User: A helical valine offers its backbone for hydrogen bonding on this target, a DUF2384 domain-containing protein from Comamonadaceae.

Target: MDQAFRASGGIAGSDEVTALLRRHTDQPISVLARWIVDRDVLCFHWQSRSMLPLFQFDPHTLTPRQPVVAVLGELAPALSDWEIALWFARCNPWLDDAAPVDAIDVDQRAVYEAARVDRYLIHG

Starting nanobody: QVQLQESGGGLVQAGGSLRLSCAASGNTRLFRDVGWYRQAPGKEREFVAAILWSGEPFYADSVKGRFTISRDNAKNTVYLQMNSLKPEDTAVYYCASNSKYYWGQGTQVTVSS

Computed backbone of the complex, before any changes:
């Protein structure tokens, strides 16, 4: 999992994300917790830590990127956090075998449509 | 669909304690990361505490050290132990899971001075 996100900025623990958010809000813990409970960000359990892929954040504002939020909205009703992380990391046939994490900056609509298709295939 | 039910609210004197419960029923597979929020009259709803499926807790600065969040996954229940209560803690307390979709009805907590 760690290597899968390295090219897109890596993954960080919740404590590290909170530290970064302190530059942008005086309530970084509340902000991050709301995002996690709302499913506005992907947060998965890895090696006894809560981990967040950094590609999902705007690097200037450290807010959830709306194209990623939209994809999460399609997948979260059907997939666990771990399954969504794998979905972003693995080559996807609807994206000419690109991984969604790499394709999201190139064609965010195609990634969203791939998520919709894969959600329906999971449900049958 | 998951249904959430809060309980344990009431009237308590300042310095007192209350324990809130959030019990889930229905499709409890969706009862994973859970947050407690509160809303006082004339104020916006604010974050209080959250607990992830892993058991990792988060606390708002205003309650850290006084409130403890915990979970019993066998009972599909999340608890908020509130100690050293202050009048400013007076609010309706809500639990939420995937808070775009699943909220409880709320439980009133009133802290008298």
């Amino acid at each position: 999992m760690d290597q899968a996100f390295r090219a897109s900025g890596g993954i960080a623990g919740s404590d590290e994300v909170t530290a970064l958010l302190r530059r942008h809000t005086d309530q970084p813990i509340s902000v991050l917790a709301r995002w996690i409970v709302d499913r506005d960000v992907l947060c998965f359990h890895w090696q006894s830590r809560s981990m967040l892929p950094l590609f999902q954040f705007d690097p200037h504002t450290l807010t959830p990127r709306q194209p990623v939020v939209a994809v999460l909205g399609e997948l979260a009703p059907a997939l666990s956090d771990w399954e969504i992380a794998l979905w972003f990391a693995r080559c996807n046939p609807w994206l000419d075998d690109a991984a969604p994490v790499d394709a999201i900056d190139v064609d965010q609509r195609a990634v969203y449509e791939a998520a919709r298709v894969d959600r329906y295939l999971i449900h049958g | 669909q998951v249904q959430l039910q809060e309980s344990g609210g009431g009237l308590v004197q300042a310095g007192g304690s209350l324990r809130l419960s959030c019990a889930a029923s229905g499709n409890t597979r969706l009862f994973r990361d859970v947050g407690w929020y509160r809303q006082a009259p004339g104020k916006e709803r604010e974050f209080v505490a959250a607990i992830l499926w892993s058991g990792e807790p988060f606390y708002a600065d205003s309650v850290k050290g006084r409130f403890t969040i915990s979970r019993d996954n066998a009972k599909n229940t999340v608890y908020l132990q509130m100690n050293s209560l202050k009048p400013e803690d007076t609010a309706v307390y809500y639990c939420a899971s995937n808070s775009k979709y699943y909220w409880g009805q709320g439980t009133q907590v009133t802290v008298s001075s």

How do they meet?

Reply: All structures and binding effects here are computed, not measured. With each chain numbered sequentially, that valine is target V37, which pairs with the binder's CDR3 backbone. CDR2 and the framework cover the neighboring helical surface.

User: The first round is E56→Q + Y59→F. Binder E56 hydrogen-bonds to target S14 and S50, while Y59 grazes target I29.

Reply: Predicted binding is sharply reduced, and no reliable pose emerges. The serines may prefer a charged acceptor, though either change could be responsible.

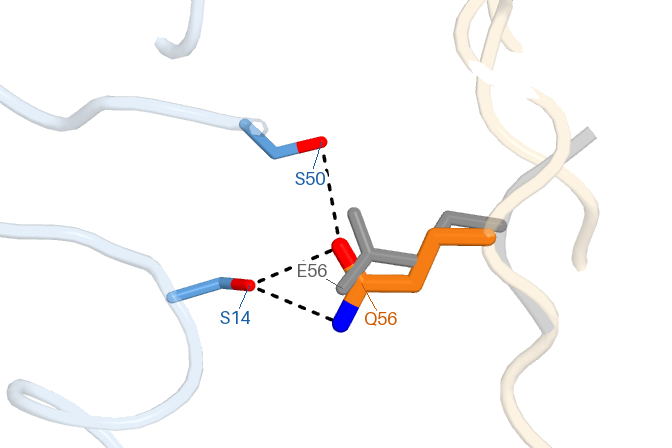
E56→Q beside target S14 and S50, with the old side chain gray, the new one orange and target residues blue. Dashes in these pictures mark polar contacts in a single prediction; the text follows the consensus of the predictions, so the two can differ.

User: What about R29→Y + L52→I + S99→D? R29 brushes target P77 and A78, L52 rests on target I36, and S99 hydrogen-bonds to target V37 and D38.

Reply: These are expected to hurt badly, so the start remains the current lead. Placement is uncertain, but aspartate could repel target D38.

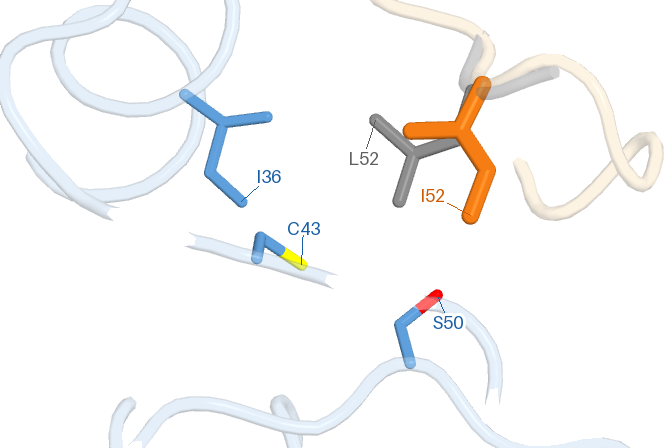
L52→I overlaid on the earlier pose, with target I36, C43 and S50.

User: Next is R32→K + W53→L + N98→D. Only N98 has steady contacts, with target V37's backbone and R39.

Reply: Predicted binding is improved, making this the current lead. K32 hydrogen-bonds to the backbone of target A76 and L79, despite positive R39 nearby. D98 keeps the old contacts, and L53 makes no steady ones. Lysine's new bonds may explain the gain, but no change is tested alone.

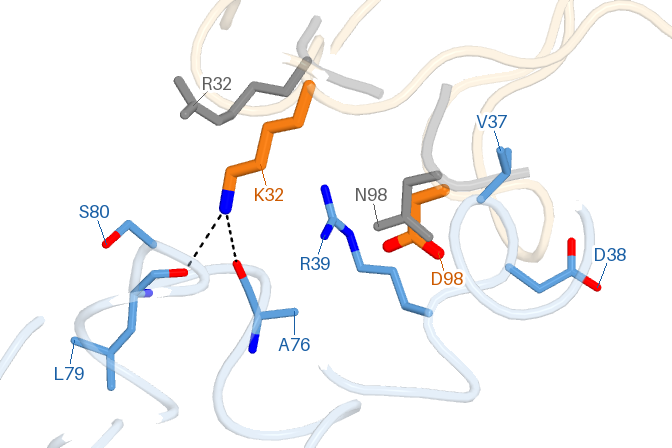
N98→D + R32→K near target V37, R39, A76 and L79.

User: And Y59→F + S99→D? Y59 skims target I29; S99 bonds to target V37 and D38.

Reply: Predicted binding falls steeply. D99 keeps the backbone pairing but loses target D38, and binder K32 loses target A76. F59 still skims the surface, so the neighboring acids seem the likelier problem.

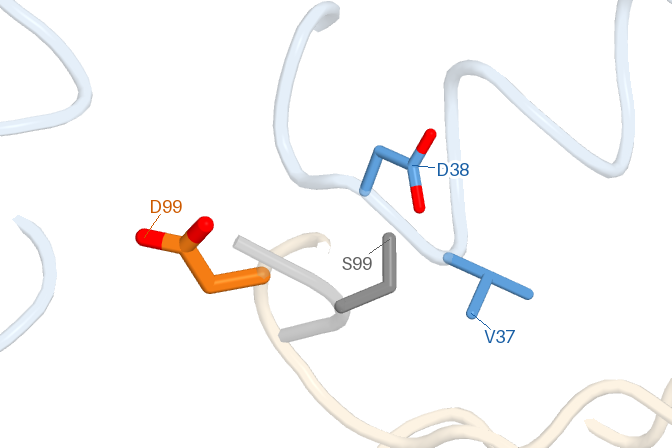
S99→D beside target V37 and D38.

User: How does E56→Q + A96→I fare? E56 links target S14 and S50; A96 lightly meets target V37.

Reply: The pair is expected to hurt greatly. Q56 holds only target S50, while I96 adds no packing. Losing the bond to target S14 plausibly contributes.

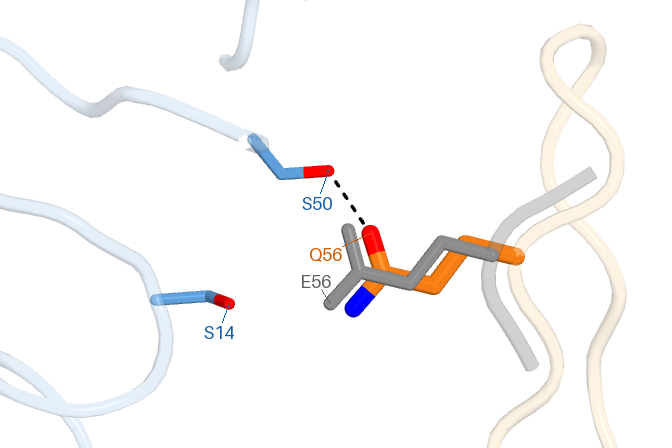
E56→Q with target S14 and S50.

User: G35→D + A96→I replaces two small residues that graze target V37. What happens?

Reply: Modelled binding is greatly reduced, without a dependable pose. There may be little room for charge or bulk beside that valine.

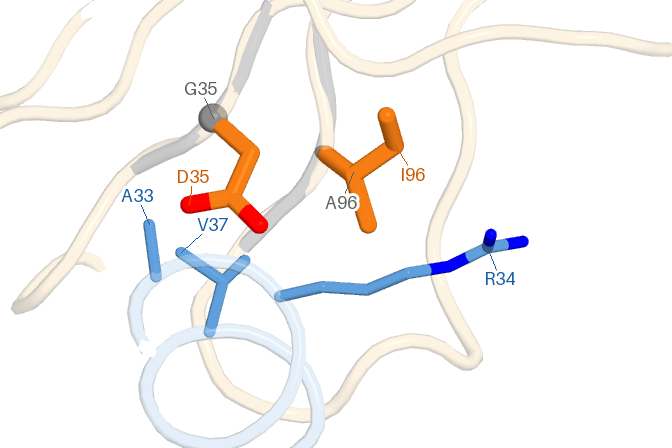
G35→D + A96→I overlaid on the earlier pose, with target A33, R34 and V37.

User: Then L30→V + D98→W? L30 brushes target P77; D98 pairs with target V37 and leans on R39.

Reply: This is expected to help, and becomes the current lead. W98 keeps those contacts and reaches target A76 and P77. V30's backbone bonds to target R39, and binder S99 gains target D38's backbone, although binder K32 loses its bond to target A76. The broad indole ring probably adds useful packing, but either change may contribute.

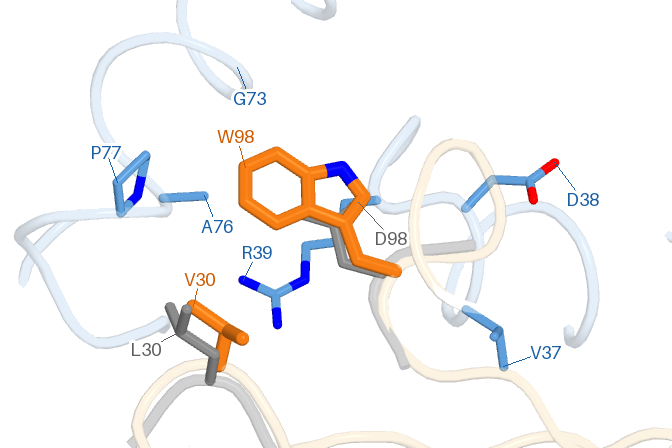
D98→W + L30→V among target V37, R39, A76 and P77.

User: What of D33→V + S99→D? D33 lies against target I36, near acidic D81; S99 bonds to target V37 and D38.

Reply: Predicted binding drops heavily, leaving the pose unresolved. Any relief of repulsion at target D81 may be outweighed by an acid beside target D38.

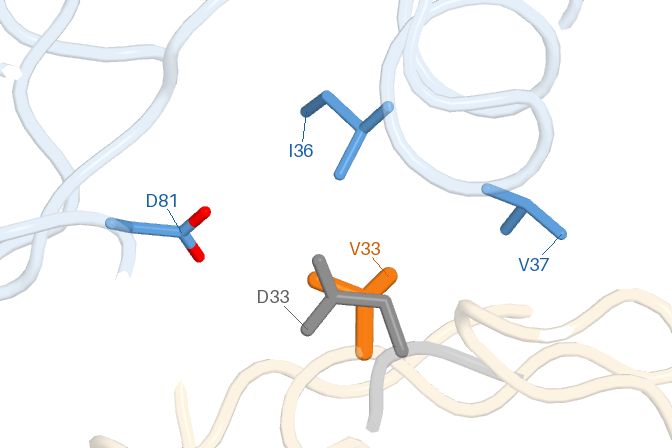
D33→V near target I36, V37 and D81.

User: And D33→E + A96→G, where the old residues touch target I36 and, faintly, V37?

Reply: Expected binding is much reduced. E33 adds contact with target V37 and a salt bridge to R39, but binder V30 loses target R39, and binder S99 loses target D38's backbone. The bridge may come at the expense of those bonds.

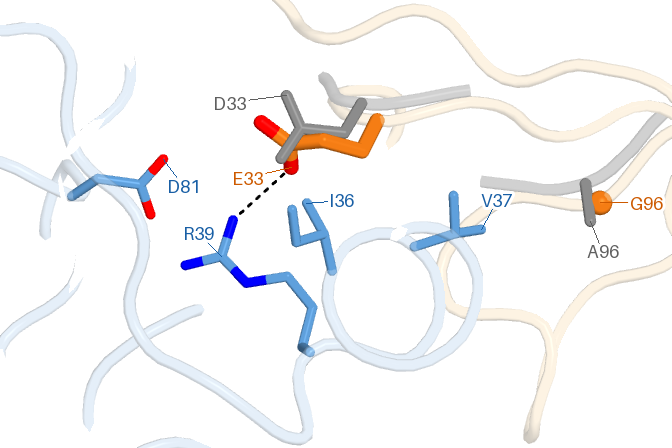
D33→E + A96→G with target I36, V37, R39 and D81.

User: Next comes V30→I + S54→Y. V30's backbone bonds to target R39; S54 sits against target H45.

Reply: Computed binding is improved, and both changes enter the current lead. The contact partners stay the same, so they don't explain the gain. Tyrosine might cover the histidine ring more fully.

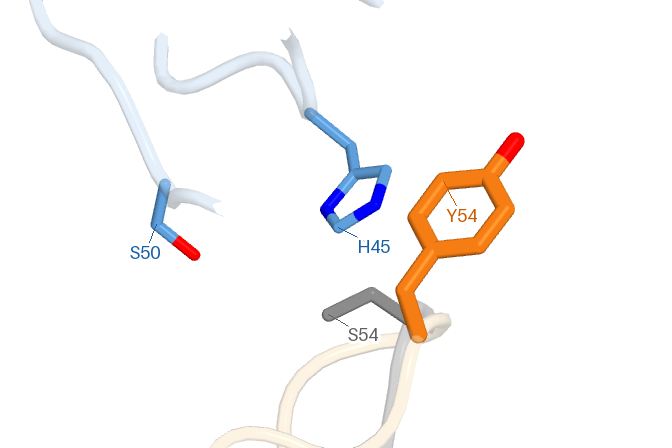
S54→Y beside target H45 and S50.

User: How about I30→Y + D33→Y? I30 bonds to target R39; D33 sits by target I36 and D81.

Reply: Together they are expected to hurt substantially. Y33 packs widely and hydrogen-bonds to target D81 and C43's backbone. However, Y30 loses target R39, binder S99 loses target D38's backbone, and binder K32 loses the salt bridge it makes to target D81 in the current lead. The rings seem to displace more valuable interactions.

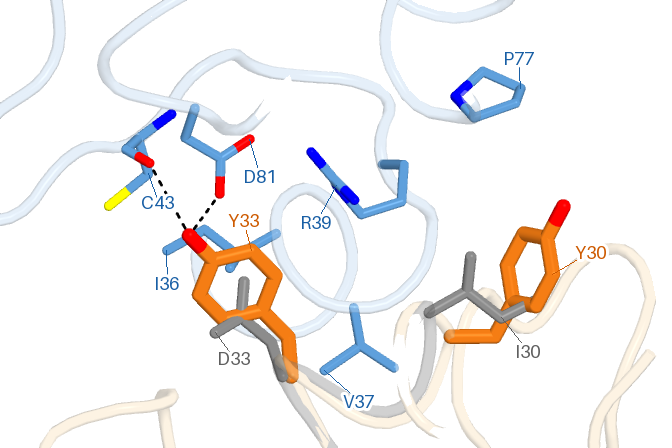
D33→Y + I30→Y among target I36, R39, C43, P77 and D81.

User: Consider I30→L + L52→F + Y59→Q. The old residues meet target R39, I36 and, marginally, I29, respectively.

Reply: Predicted binding is severely reduced, with no trustworthy placement. Phenylalanine may fit target I36 less well than leucine, though the changes cannot be separated.

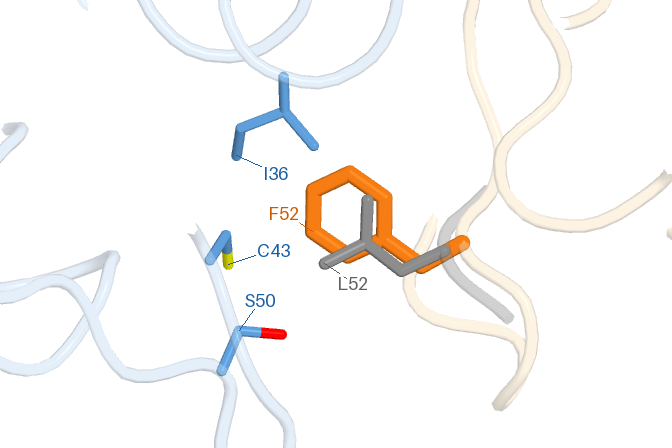
L52→F near target I36, C43 and S50.

User: And L52→F + F58→Y + K100→T? L52 contacts target I36, F58 covers target S14, I29 and A33, and K100 forms a salt bridge with target D40.

Reply: A large loss of binding is predicted, and the pose is unclear. Threonine cannot keep the salt bridge, and tyrosine's hydroxyl may suit that largely nonpolar patch poorly.

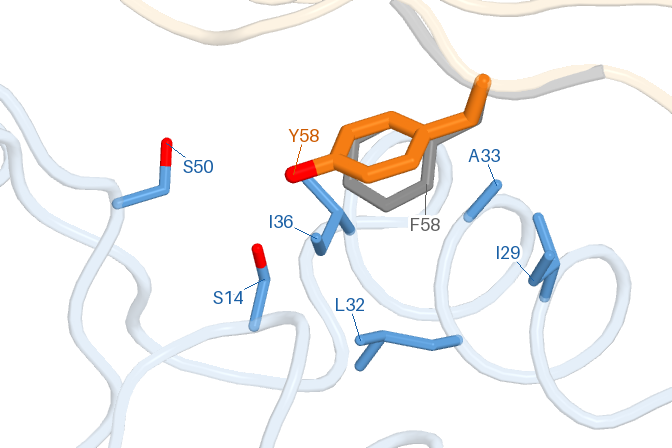
F58→Y overlaid on the earlier pose, with target S14, I29 and A33.

User: What does K32→Y + L52→R do? K32 touches target R39 and bridges to D81; L52 lies on target I36.

Reply: It is expected to hurt considerably, and yields no clear arrangement. Removing a paired charge while placing another against a hydrophobic residue is probably costly.

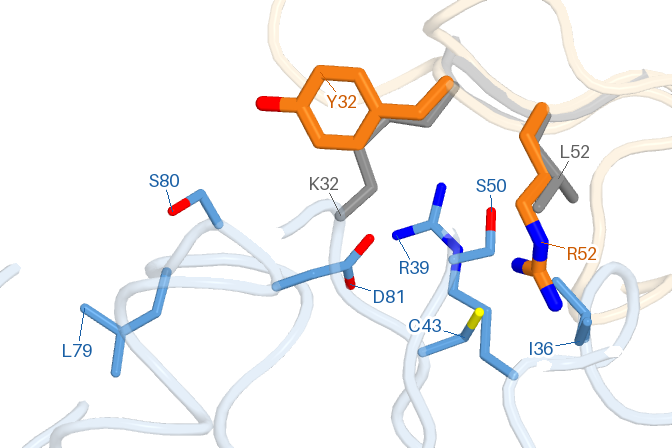
K32→Y + L52→R overlaid on the earlier pose, with target I36, R39 and D81.

User: Then A96→L + W98→V? A96 skims target V37; W98 pairs with it and spans target R39, A76 and P77.

Reply: Modelled binding is far weaker, with no settled pose. Valine likely cannot match tryptophan's reach, and leucine may crowd its surroundings.

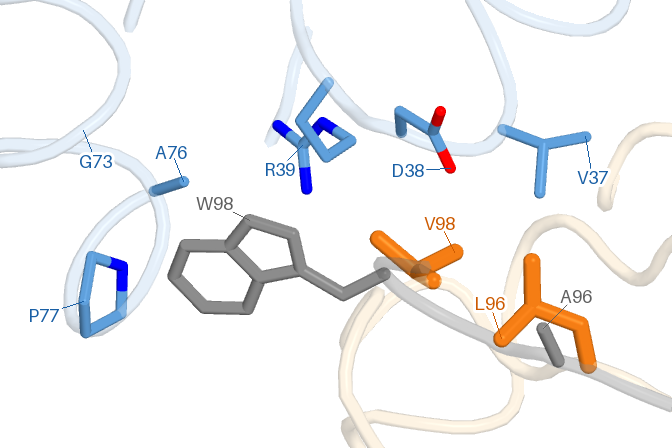
W98→V + A96→L among target V37, R39, A76 and P77.

User: What about I30→F + D33→N + Y54→D, whose old residues contact target R39, I36 and H45, respectively?

Reply: Predicted binding is strongly reduced. Without a credible pose the cause is unclear, though lost aromatic packing on target H45 is one candidate.

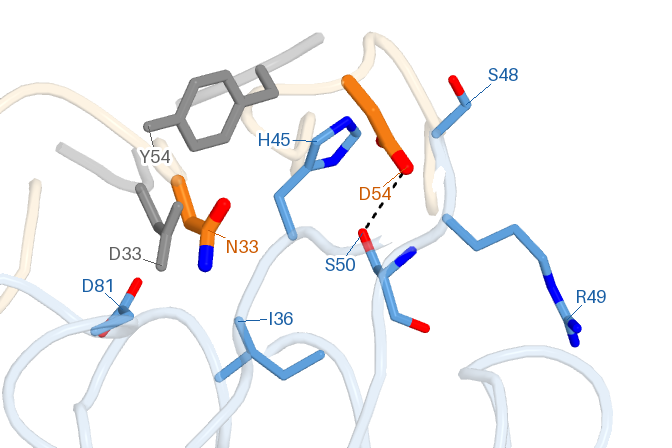
D33→N + Y54→D near target I36, H45 and D81.

User: And K32→R + S97→G? K32 bridges to target D81; S97 grazes target R39.

Reply: These are expected to hurt markedly. R32 bonds to target A76's backbone but loses the bridge, and G97 has no steady contact. Lysine may fit better here, or glycine may loosen CDR3.

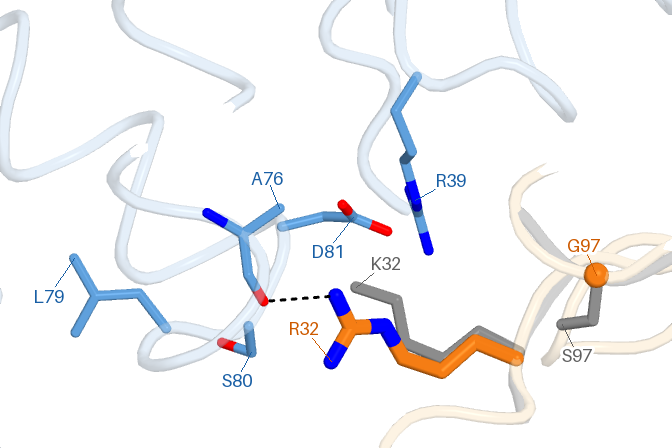
K32→R + S97→G with target R39, A76 and D81.

User: How does V34→I + L52→I fare? V34 brushes target V37; L52 rests on target I36.

Reply: Computed binding is greatly reduced, and placement is unreliable. Both changes preserve hydrophobicity, suggesting that shape matters.

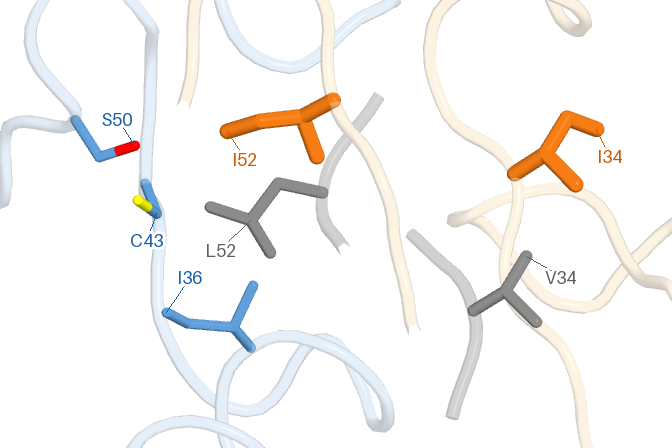
L52→I + V34→I near target I36, C43 and S50.

User: Which design is best overall, and what does this target want?

Reply: The best is the lead from round ten: QVQLQESGGGLVQAGGSLRLSCAASGNTRIFKDVGWYRQAPGKEREFVAAILLYGEPFYADSVKGRFTISRDNAKNTVYLQMNSLKPEDTAVYYCASWSKYYWGQGTQVTVSS

It carries L30→I + R32→K + W53→L + S54→Y + N98→W. Its predicted binding is much improved over the start, with a confidently modelled interface.

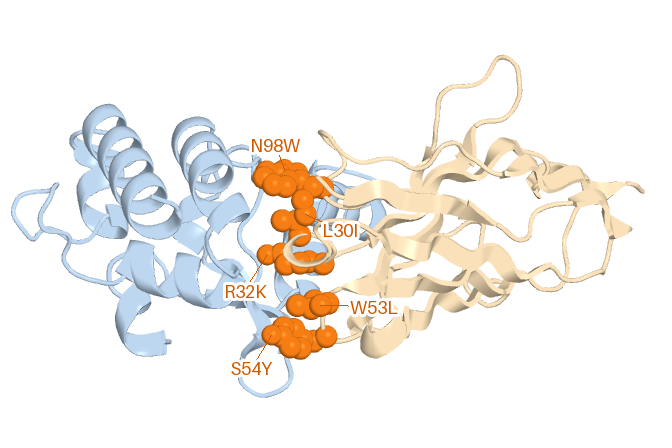
The final complex, with the target pale blue, the binder pale orange and changed side chains as orange spheres.

The predictions favor backbone pairing of binder W98 and S99 with target V37, with tryptophan reaching target A76 and P77 and serine bonding to target D38. They favor lysines at binder 32 and 100 for target D81 and D40, glutamate at 56 for target S14 and S50, and a backbone bond from 30 to target R39. Binder Y37, F47 and F58 supply aromatic packing along the helix, L52 fits target I36, and Y54 meets target H45.

Since changes always come in groups, individual preferences remain inferences. Still, the predictions argue against aspartate at binder 99, replacing binder D33, L52 or A96, and adding contacts at the cost of the bonds to target D38, R39 and D81.